Tuning an antibody against a clam FAM136A-like protein

The target is a FAM136A-like protein from Veneridae, the venus clams, possibly a single domain of it: MEEISDRVQKATTKIFTELDRDLIRQMQGDMHRCSAKCCDVKTSGLDDVQRCVENCSIPLTQAQNFMQQEVENFQDRLNRCAKDCQDKLRDNLPSTPAESQMVQFRKELESCVSSCADDHIRKLPDLAKRLKSNISSMK

The starting binder is an antibody Fv: VH: EVQLVESGGGLVKPGGSLRLSCAASGYLFLFFYLHWVRQAPGKGLEWIGYIYPFQATTHYNEKFKTRFTISVDKAKNSAYLQMNSLRAEDTAVYYCTRFRNKGKRFDYWGQGTLVTVSS VL: DIQMTQSPSSLSASVGDRVTITCRASEDISNALAWYQQKPGKVPKLLIYDASTLQTGVPSRFSGTGSGTDYTLTISSLQPEDVATYFCQQAYSLPFTFGQGTKLEIK

In silico complex, binder last:
């Protein structure tokens, strides 16, 4: 189970590292340049400058919230797949299973959950494309 | 199954320092906010701050900002709370907890680690 | 900072009773409110978020209502295992803040 979890995290990290390099980091730079311009307006009041700076963060904040939401959805989908594995395999167990039956159950469960992970990892490139498209529209 | 396991608590003298660890497993650690919350004996809960492990970005309750630092080790799926210049009032159980941005809630808590600041 | 005030501070009730605990925020928190249960010697456990949404795995006897500044946790039929301290928490703005807690005991 640890190996399966590590495999999923490595695959998701790769996708989100590319997203950071290709899109999010630029948005962060844009936010800071925007904030600097807010401070250059000497005739604005303190509250106006603060509001200006706060507005500069909106696109990046929206993008980060969207990414977080999509990662949570991905995790939830993977959890549902793993739960389905458990339910199907438990349906085939007797009410008082022997230790050998439990060993076999655990082996089959690990295989089923590994399949869930592989299936969801294969979908990550499509998720990455959707993330890039949606976040680009927030600029 | 989500697990958060704190460690590193203990007895420390006033003015001392202590580093707490939070080992995470069972979820995509890098992509969920991780928060530190403390509870003094017989008291309520007090929010300390958070880290988003993927970007290592942090935010602190102003009360702690000058003395406490949150960090991560991405390879170990672990977060840390560095506490400096400890005072008697910092005596508490310290929790790490996973935050869900959707629905804005702390859905999993570690077992806590006790920090006692006493002469 | 948003102050969260719970009432009552403590309460004693019989098994089967309907129990209500209230939480008041010092300003409008737009339903960004969670309820936690902390049994003696245990860690906090999430019951309710977004004021009224029940966390997965939490018994249906727990419910939440409210809006604006005033929120209520209800236990429809108190069970022996519900002995705990209950906390509300606003998640509207940083720093996140908690109510002082309500200690619930069985008569």
């Amino acid at each position: 189970m640890e190996e399966i979890s590590d495999r999923v995290q490595k695959a998701t990290t790769k996708i989100f590292t590319e997203l950071d390099r290709d899109l999010i980091r630029q948005m962060q730079g844009d936010m800071h340049r925007c904030s600097a311009k807010c401070c250059d307006v000497k005739t604005s009041g303190l509250d106006d400058v603060q509001r200006c700076v706060e507005n500069c963060s909106i696109p990046l904040t929206q993008a980060q919230n969207f990414m977080q939401q999509e990662v949570e959805n991905f995790q939830d989908r993977l959890n549902r797949c793993a739960k389905d594995c458990q339910d199907k395999l438990r349906d085939n167990l007797p009410s008082t299973p022997a230790e050998s039956q439990m060993v076999q159950f655990r082996k089959e469960l690990e295989s089923c959950v590994s399949s869930c992970a592989d299936d969801h990892i294969r979908k990550l490139p499509d998720l990455a494309k959707r993330l890039k498209s949606n976040i680009s529209s927030m600029k | 199954e989500v697990q958060l396991v704190e460690s590193g608590g203990g007895l420390v003298k006033p003015g001392g320092s202590l580093r707490l660890s939070c080992a995470a497993s069972g979820y995509l650690f890098l992509f969920f906010y991780l928060h530190w919350v403390r509870q003094a004996p017989g008291k309520g809960l007090e929010w300390i701050g958070y880290i988003y492990p993927f970007q290592a970005t942090t935010h602190y309750n102003e009360k702690f900002k000058t003395r406490f630092t949150i960090s991560v080790d991405k390879a170990k799926n672990s977060a840390y709370l560095q506490m400096n210049s400890l005072r008697a009032e910092d005596t508490a159980v310290y929790y790490c907890t996973r935050f869900r941005n959707k629905g804005k809630r702390f859905d999993y808590w570690g077992q806590g680690t006790l920090v006692t600041v006493s002469s | 900072d948003i102050q969260m005030t719970q009432s009552p501070s403590s309460l004693s009730a019989s098994v089967g009773d309907r129990v209500t605990i209230t939480c008041r925020a010092s300003e409008d928190i737009s339903n960004a409110l969670a309820w936690y249960q902390q049994k003696p010697g245990k860690v906090p456990k999430l019951l309710i978020y977004d004021a009224s949404t029940l966390q997965t795995g939490v018994p249906s006897r727990f419910s939440g209502t409210g809006s604006g500044t005033d929120y209520t946790l209800t236990i429809s039929s108190l069970q022996p295992e519900d002995v705990a301290t209950y906390f509300c928490q606003q998640a509207y703005s940083l720093p996140f803040t908690f109510g002082q807690g309500t200690k619930l005991e069985i008569k």

The site is a helical surface. Target Phe16, Met67, Val71 and Phe74 offer hydrophobic patches among polar residues such as Gln64, Asn65, Gln68 and Gln75, and the acidic Asp20, Glu72 and Asp76. The starting antibody meets it mainly through its heavy-chain CDR loops.

All structures and binding outcomes here are computed predictions, not assay results. Each design is built on and compared with the template, the best design so far. Residues are numbered sequentially along each chain, without an antibody numbering scheme.

Design 1. The heavy-chain mutations are p.Tyr52Phe + p.Lys102Ser. Tyr52, in CDR-H2, only grazes target Gln68, while Lys102, in CDR-H3, hydrogen-bonds through its backbone to target Glu72. Swapping in the pair is predicted to make a stronger binder, which becomes the template. Phe52 packs against target Gln64 and Met67, and Ser102 keeps the backbone bond. CDR-H1 also shifts, trading contacts around target Val8, Gln9 and Thr13 for others at Asn65, Gln68 and Val71. Shedding the hydroxyl may help the ring settle against methionine, though neither mutation is tested alone.

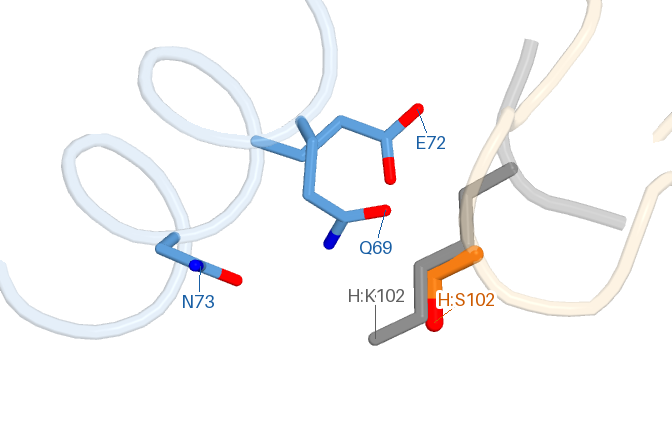
Heavy-chain p.Lys102Ser near target Gln69, Glu72 and Asn73, with the old side chain gray, the new one orange and target residues blue. The close-ups each come from a single predicted structure, whose polar contacts are dashed; only those that persist from model to model count as bonds in the text.

Design 2. Heavy-chain p.Phe31Tyr adds a hydroxyl to a CDR-H1 ring that rests on target Phe16 and Val71. Benchmarked against the template, the variant ranks higher for predicted binding and replaces it. Tyr31 keeps both contacts, and heavy-chain Phe54 now reaches target Met67. The hydroxyl has no evident partner, so the contacts explain little, although tighter packing nearby may contribute.

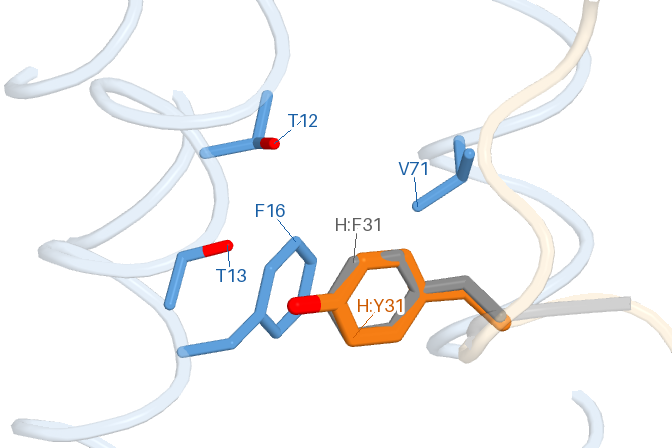
Heavy-chain p.Phe31Tyr beside target Thr12, Thr13, Phe16 and Val71.

Design 3. This design combines heavy-chain p.Leu28Phe + p.Tyr31Leu + p.Phe54Arg + p.Arg100Tyr. Leu28 lies against target Gln9, Val71, Phe74 and Gln75, Tyr31 against Phe16 and Val71, and Phe54 against Phe16, Asp20 and Met67. Arg100 forms salt bridges with target Glu72 and Asp76. In a word, the prediction is worse, and by a wide margin, so the template stays. The model cannot place this antibody reliably, leaving no new contacts to read. Removing both rings from target Phe16 is a plausible cause, but any of the four mutations could contribute.

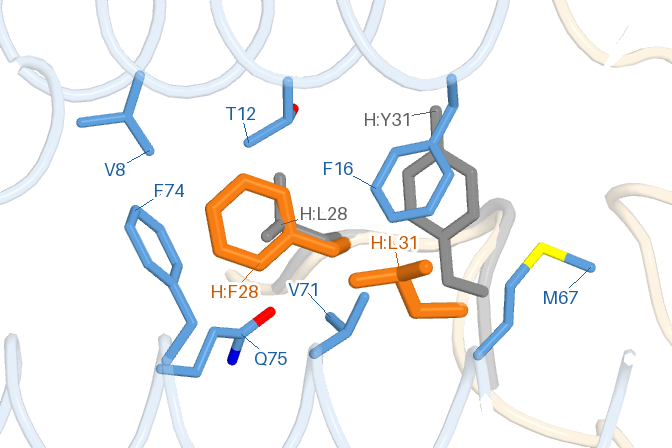
Heavy-chain p.Leu28Phe + p.Tyr31Leu laid onto the template's pose, near target Phe16, Val71, Phe74 and Gln75.

Design 4. Heavy-chain p.Phe99Leu alters a CDR-H3 residue whose backbone hydrogen-bonds to target Gln68. The mutation leaves an about equally good binder in the model and is not kept. Leu99 makes the same bond, which probably explains the tolerance: the contact does not involve the side chain.

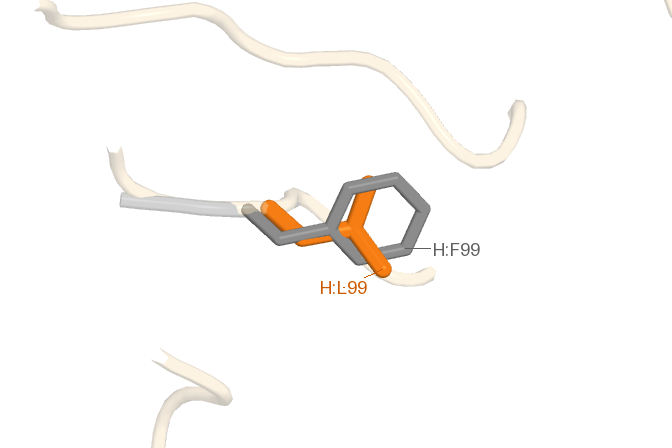
Heavy-chain p.Phe99Leu, with no target residue close enough to draw.

Design 5. In heavy-chain p.Tyr31Phe + p.Asn101Leu, the first mutation restores the original ring over target Phe16 and Val71. The second replaces an asparagine that packs against target Gln68, hydrogen-bonds to Gln69 and makes a backbone bond to Glu72. Swap in both and predicted binding ends up much like that of the template, which stays. Phe31 keeps its packing. Leu101 retains the backbone bond and lies along target Asn65, Gln68 and Gln69, so added packing may offset the lost hydrogen bond or hydroxyl.

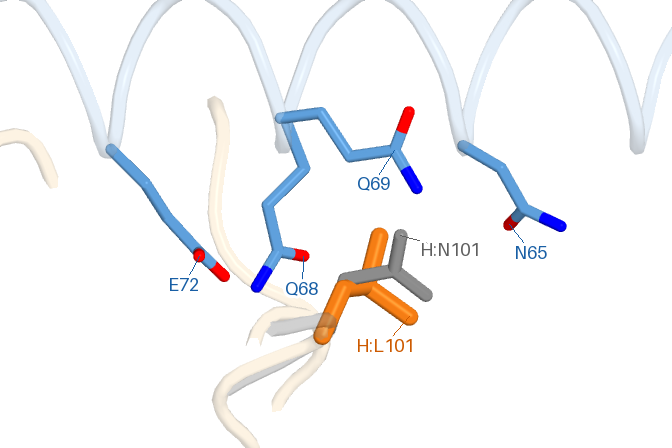
Heavy-chain p.Asn101Leu beside target Asn65, Gln68, Gln69 and Glu72.

Design 6. Heavy-chain p.Tyr31Phe + p.Tyr33Gln pairs the same reversion over target Phe16 and Val71 with a second CDR-H1 mutation. Tyr33 hydrogen-bonds to target Gln64 and Asn65, and through its backbone to Gln68. With this pair, the antibody is predicted to hold the target about as firmly, and the template is unchanged. Gln33 keeps the bonds to target Asn65 and Gln68, and Phe31 adds Thr12, while heavy-chain Phe32 and Phe54 lose some packing. An amide seems able to stand in for tyrosine on this polar patch.

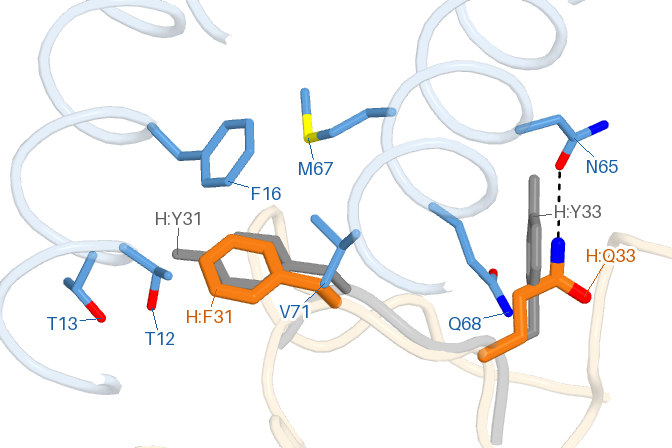
Heavy-chain p.Tyr31Phe + p.Tyr33Gln with target Thr12, Phe16, Asn65, Gln68 and Val71.

Design 7. The heavy-chain mutations are p.Leu30Thr + p.Tyr33Gln + p.Ala56Gly + p.Asn101Val. Leu30 and Ala56 have no lasting target contact. Tyr33 bonds to target Gln64, Asn65 and Gln68, and Asn101 touches Gln68, Gln69 and Glu72. Swapping in all four gives a stronger predicted binder and a new template. Gln33 bonds to target Asn65 and Gln68, while Val101 packs against those same residues and keeps the backbone bond to Glu72. Thr30 and Gly56 still make no steady contact. A compact valine may fit well here, or the loops may settle more easily, but the credit cannot be divided.

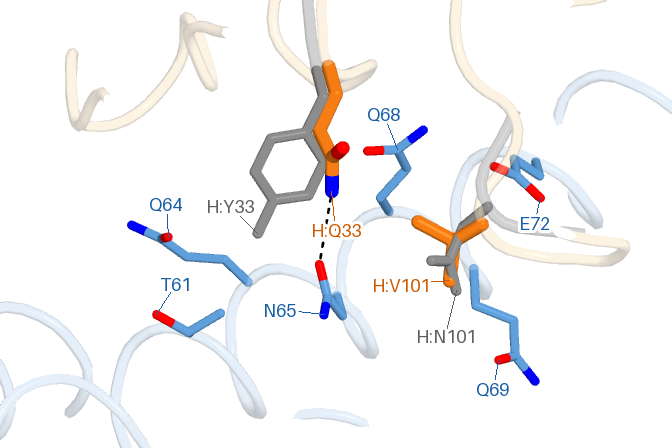
Heavy-chain p.Asn101Val + p.Tyr33Gln near target Gln64, Asn65, Gln68 and Glu72.

Design 8. Heavy-chain p.Leu28Tyr + p.Phe52Asn changes two packing residues. Leu28 sits against target Val71, Phe74 and Gln75, with a backbone bond to Gln75, and Phe52 covers Gln64 and Met67. Against the template, the variant ranks far lower for predicted binding and is dropped. Tyr28 keeps only its packing with target Gln75, and Asn52 touches only Gln64. Both positions lose their hydrophobic partners, perhaps because tyrosine is too bulky for one spot and asparagine too small and polar for the other.

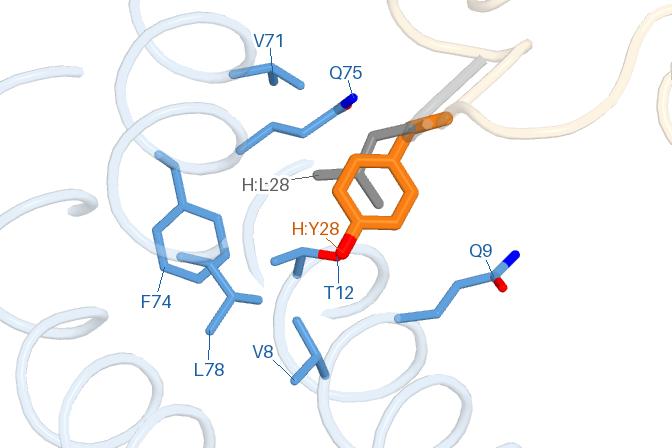
Heavy-chain p.Leu28Tyr near target Val71, Phe74 and Gln75.

Design 9. Heavy-chain p.Phe99Tyr revisits the residue whose backbone bonds to target Gln68. The one-word summary of the prediction is neutral, and the template stays. Tyr99 preserves that bond, as leucine does, consistent with a side chain that plays little direct part in the interface.

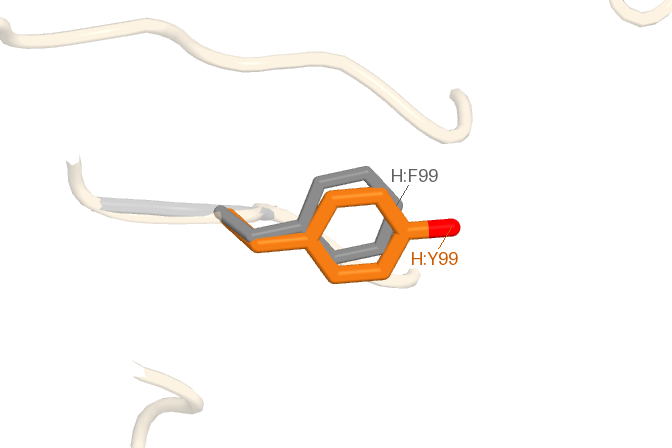
Heavy-chain p.Phe99Tyr, with no target residue near enough to show.

Design 10. Here the heavy chain carries p.Leu28Asp + p.Tyr31Trp + p.Gln33Ser + p.Thr57Val. Leu28 contacts target Val71, Phe74 and Gln75, and Tyr31 contacts Phe16 and Val71. Gln33 hydrogen-bonds to target Asn65 and Gln68, and Thr57 to Gln64. The set leaves a far weaker binder in the model and is discarded. Trp31 keeps both partners, but Asp28 merely brushes target Gln9 and Gln75. Ser33 loses the Asn65 bond, Val57 loses the Gln64 bond, and heavy-chain Phe52 slips off target Met67. A charge is probably ill suited to the hydrophobic spot that Leu28 fills, and the missing hydrogen bonds may add to the cost.

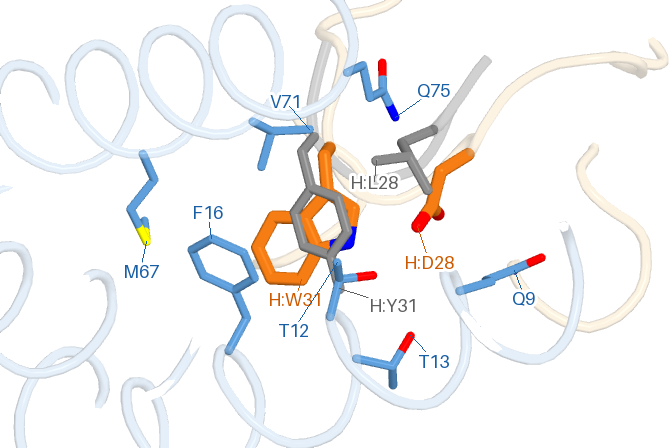
Heavy-chain p.Tyr31Trp + p.Leu28Asp with target Gln9, Phe16, Val71 and Gln75.

Design 11. Heavy-chain p.Ser102His replaces a residue that meets target Glu72 through a backbone hydrogen bond. Swap it in and the antibody is predicted to bind much like the template, which is retained. His102 makes the same bond, as do lysine and serine, so the backbone seems to matter most here.

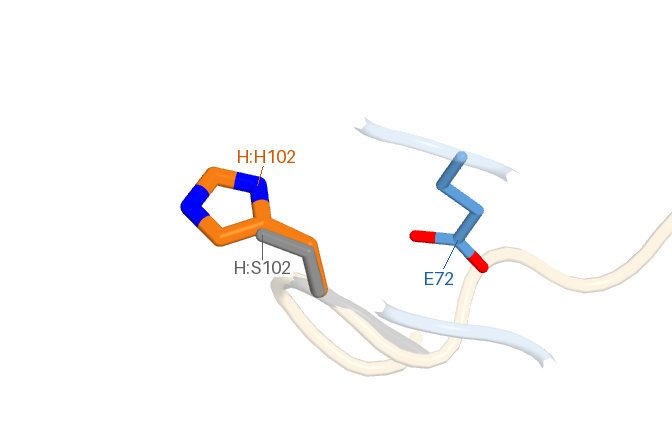
Heavy-chain p.Ser102His beside target Glu72.

Design 12. Heavy-chain p.Arg100Tyr removes the arginine that packs against target Glu72 and forms salt bridges with Glu72 and Asp76. With tyrosine, the modelled grip is about as firm, and the template stays. Tyr100 packs against both acids and hydrogen-bonds to Asp76. Heavy-chain Ser102 gains a bond to target Glu72, and heavy-chain Phe32 gains packing with target Val71 and Gln75. These contacts may repay the lost salt bridges, which suggests that this mutation is not the main problem in design 3.

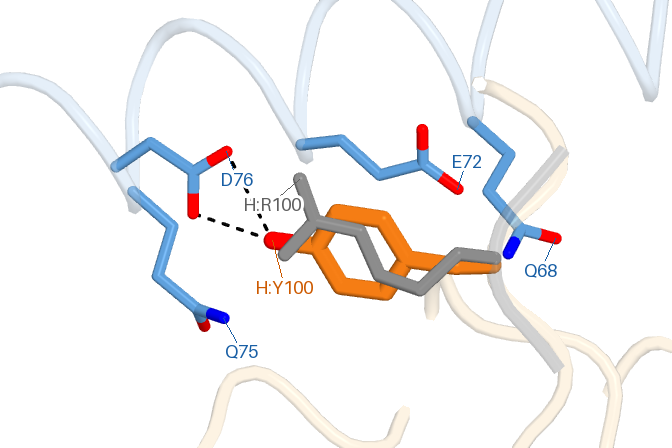
Heavy-chain p.Arg100Tyr near target Gln68, Glu72, Gln75 and Asp76.

Design 13. The heavy-chain mutations are p.Thr57Pro + p.Val101Thr. Thr57 hydrogen-bonds to target Gln64, while Val101 packs against Asn65 and Gln68 and makes a backbone bond to Glu72. Swapping in the pair yields a weaker predicted binder, which is not kept. Pro57 has no hydrogen-bond donor and hardly reaches target Gln64. Thr101 adds a bond to target Glu72 but loses its packing with Asn65. Either loss could be responsible, and proline may also constrain CDR-H2.

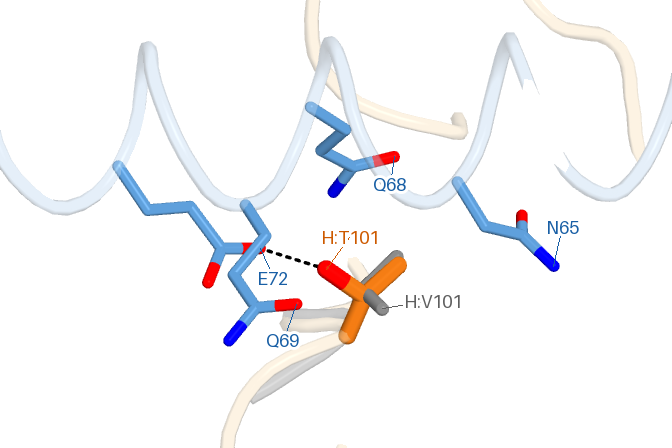
Heavy-chain p.Val101Thr beside target Asn65, Gln68, Gln69 and Glu72.

Design 14. Heavy-chain p.Gln55His changes a CDR-H2 residue that hydrogen-bonds to target Asp20. Benchmarked against the template, the variant ranks about equally for predicted binding and is not adopted. His55 keeps that bond, adds one to target Gln64 and packs against Ile24. Heavy-chain Tyr31 also gains bonds to the backbone of target Thr12 and Thr13. The contacts do not explain why these additions bring no clear gain.

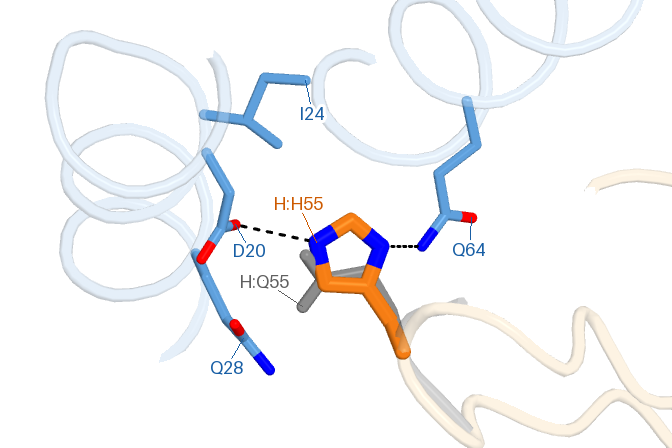
Heavy-chain p.Gln55His with target Asp20, Ile24, Gln28 and Gln64.

The best overall is design 7, which has a confidently modelled interface and is predicted to bind far better than the start. It carries heavy-chain p.Leu30Thr + p.Phe31Tyr + p.Tyr33Gln + p.Tyr52Phe + p.Ala56Gly + p.Asn101Val + p.Lys102Ser, with the light-chain sequence unchanged.

Its sequence is: VH: EVQLVESGGGLVKPGGSLRLSCAASGYLFTYFQLHWVRQAPGKGLEWIGYIFPFQGTTHYNEKFKTRFTISVDKAKNSAYLQMNSLRAEDTAVYYCTRFRVSGKRFDYWGQGTLVTVSS VL: DIQMTQSPSSLSASVGDRVTITCRASEDISNALAWYQQKPGKVPKLLIYDASTLQTGVPSRFSGTGSGTDYTLTISSLQPEDVATYFCQQAYSLPFTFGQGTKLEIK

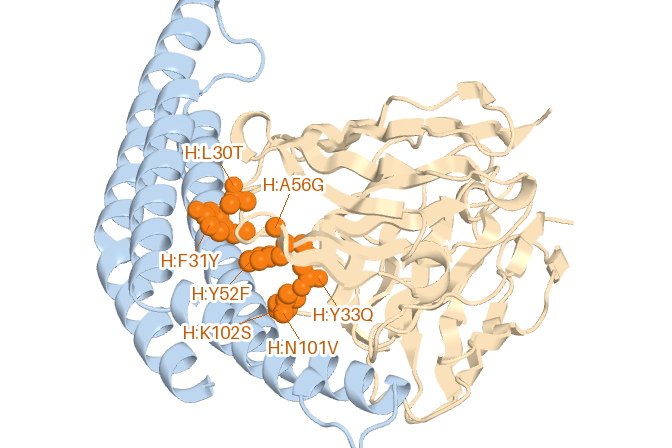
The whole final complex, with the target pale blue, the binder pale orange and side chains that differ from the start as orange spheres.

For this target, the predictions favor covering the hydrophobic patches with well-fitted heavy-chain side chains: leucine at 28 against target Val71 and Phe74, an aromatic ring at 31 over Phe16 and Val71, and phenylalanines at 52 and 54 around Met67 and Phe16. Heavy-chain Phe32 and Val101 extend the packing along the polar stretch from target Asn65 to Glu72.

Around that core, the predictions favor hydrogen bonding from the heavy chain: glutamine or tyrosine at 33 for target Asn65, glutamine or histidine at 55 for Asp20, and threonine at 57 for Gln64. Heavy-chain position 100 accepts arginine or tyrosine against target Glu72 and Asp76, while 99 and 102 bind through their backbones and tolerate the side chains tried.

The predictions disfavor designs that put a large ring or a charge at heavy-chain 28, strip the rings from 31, 52 or 54, or give up the hydrogen bond at 57. Each of those mutations is tested only alongside others, so these warnings rest on patterns across designs, and no single culprit is isolated.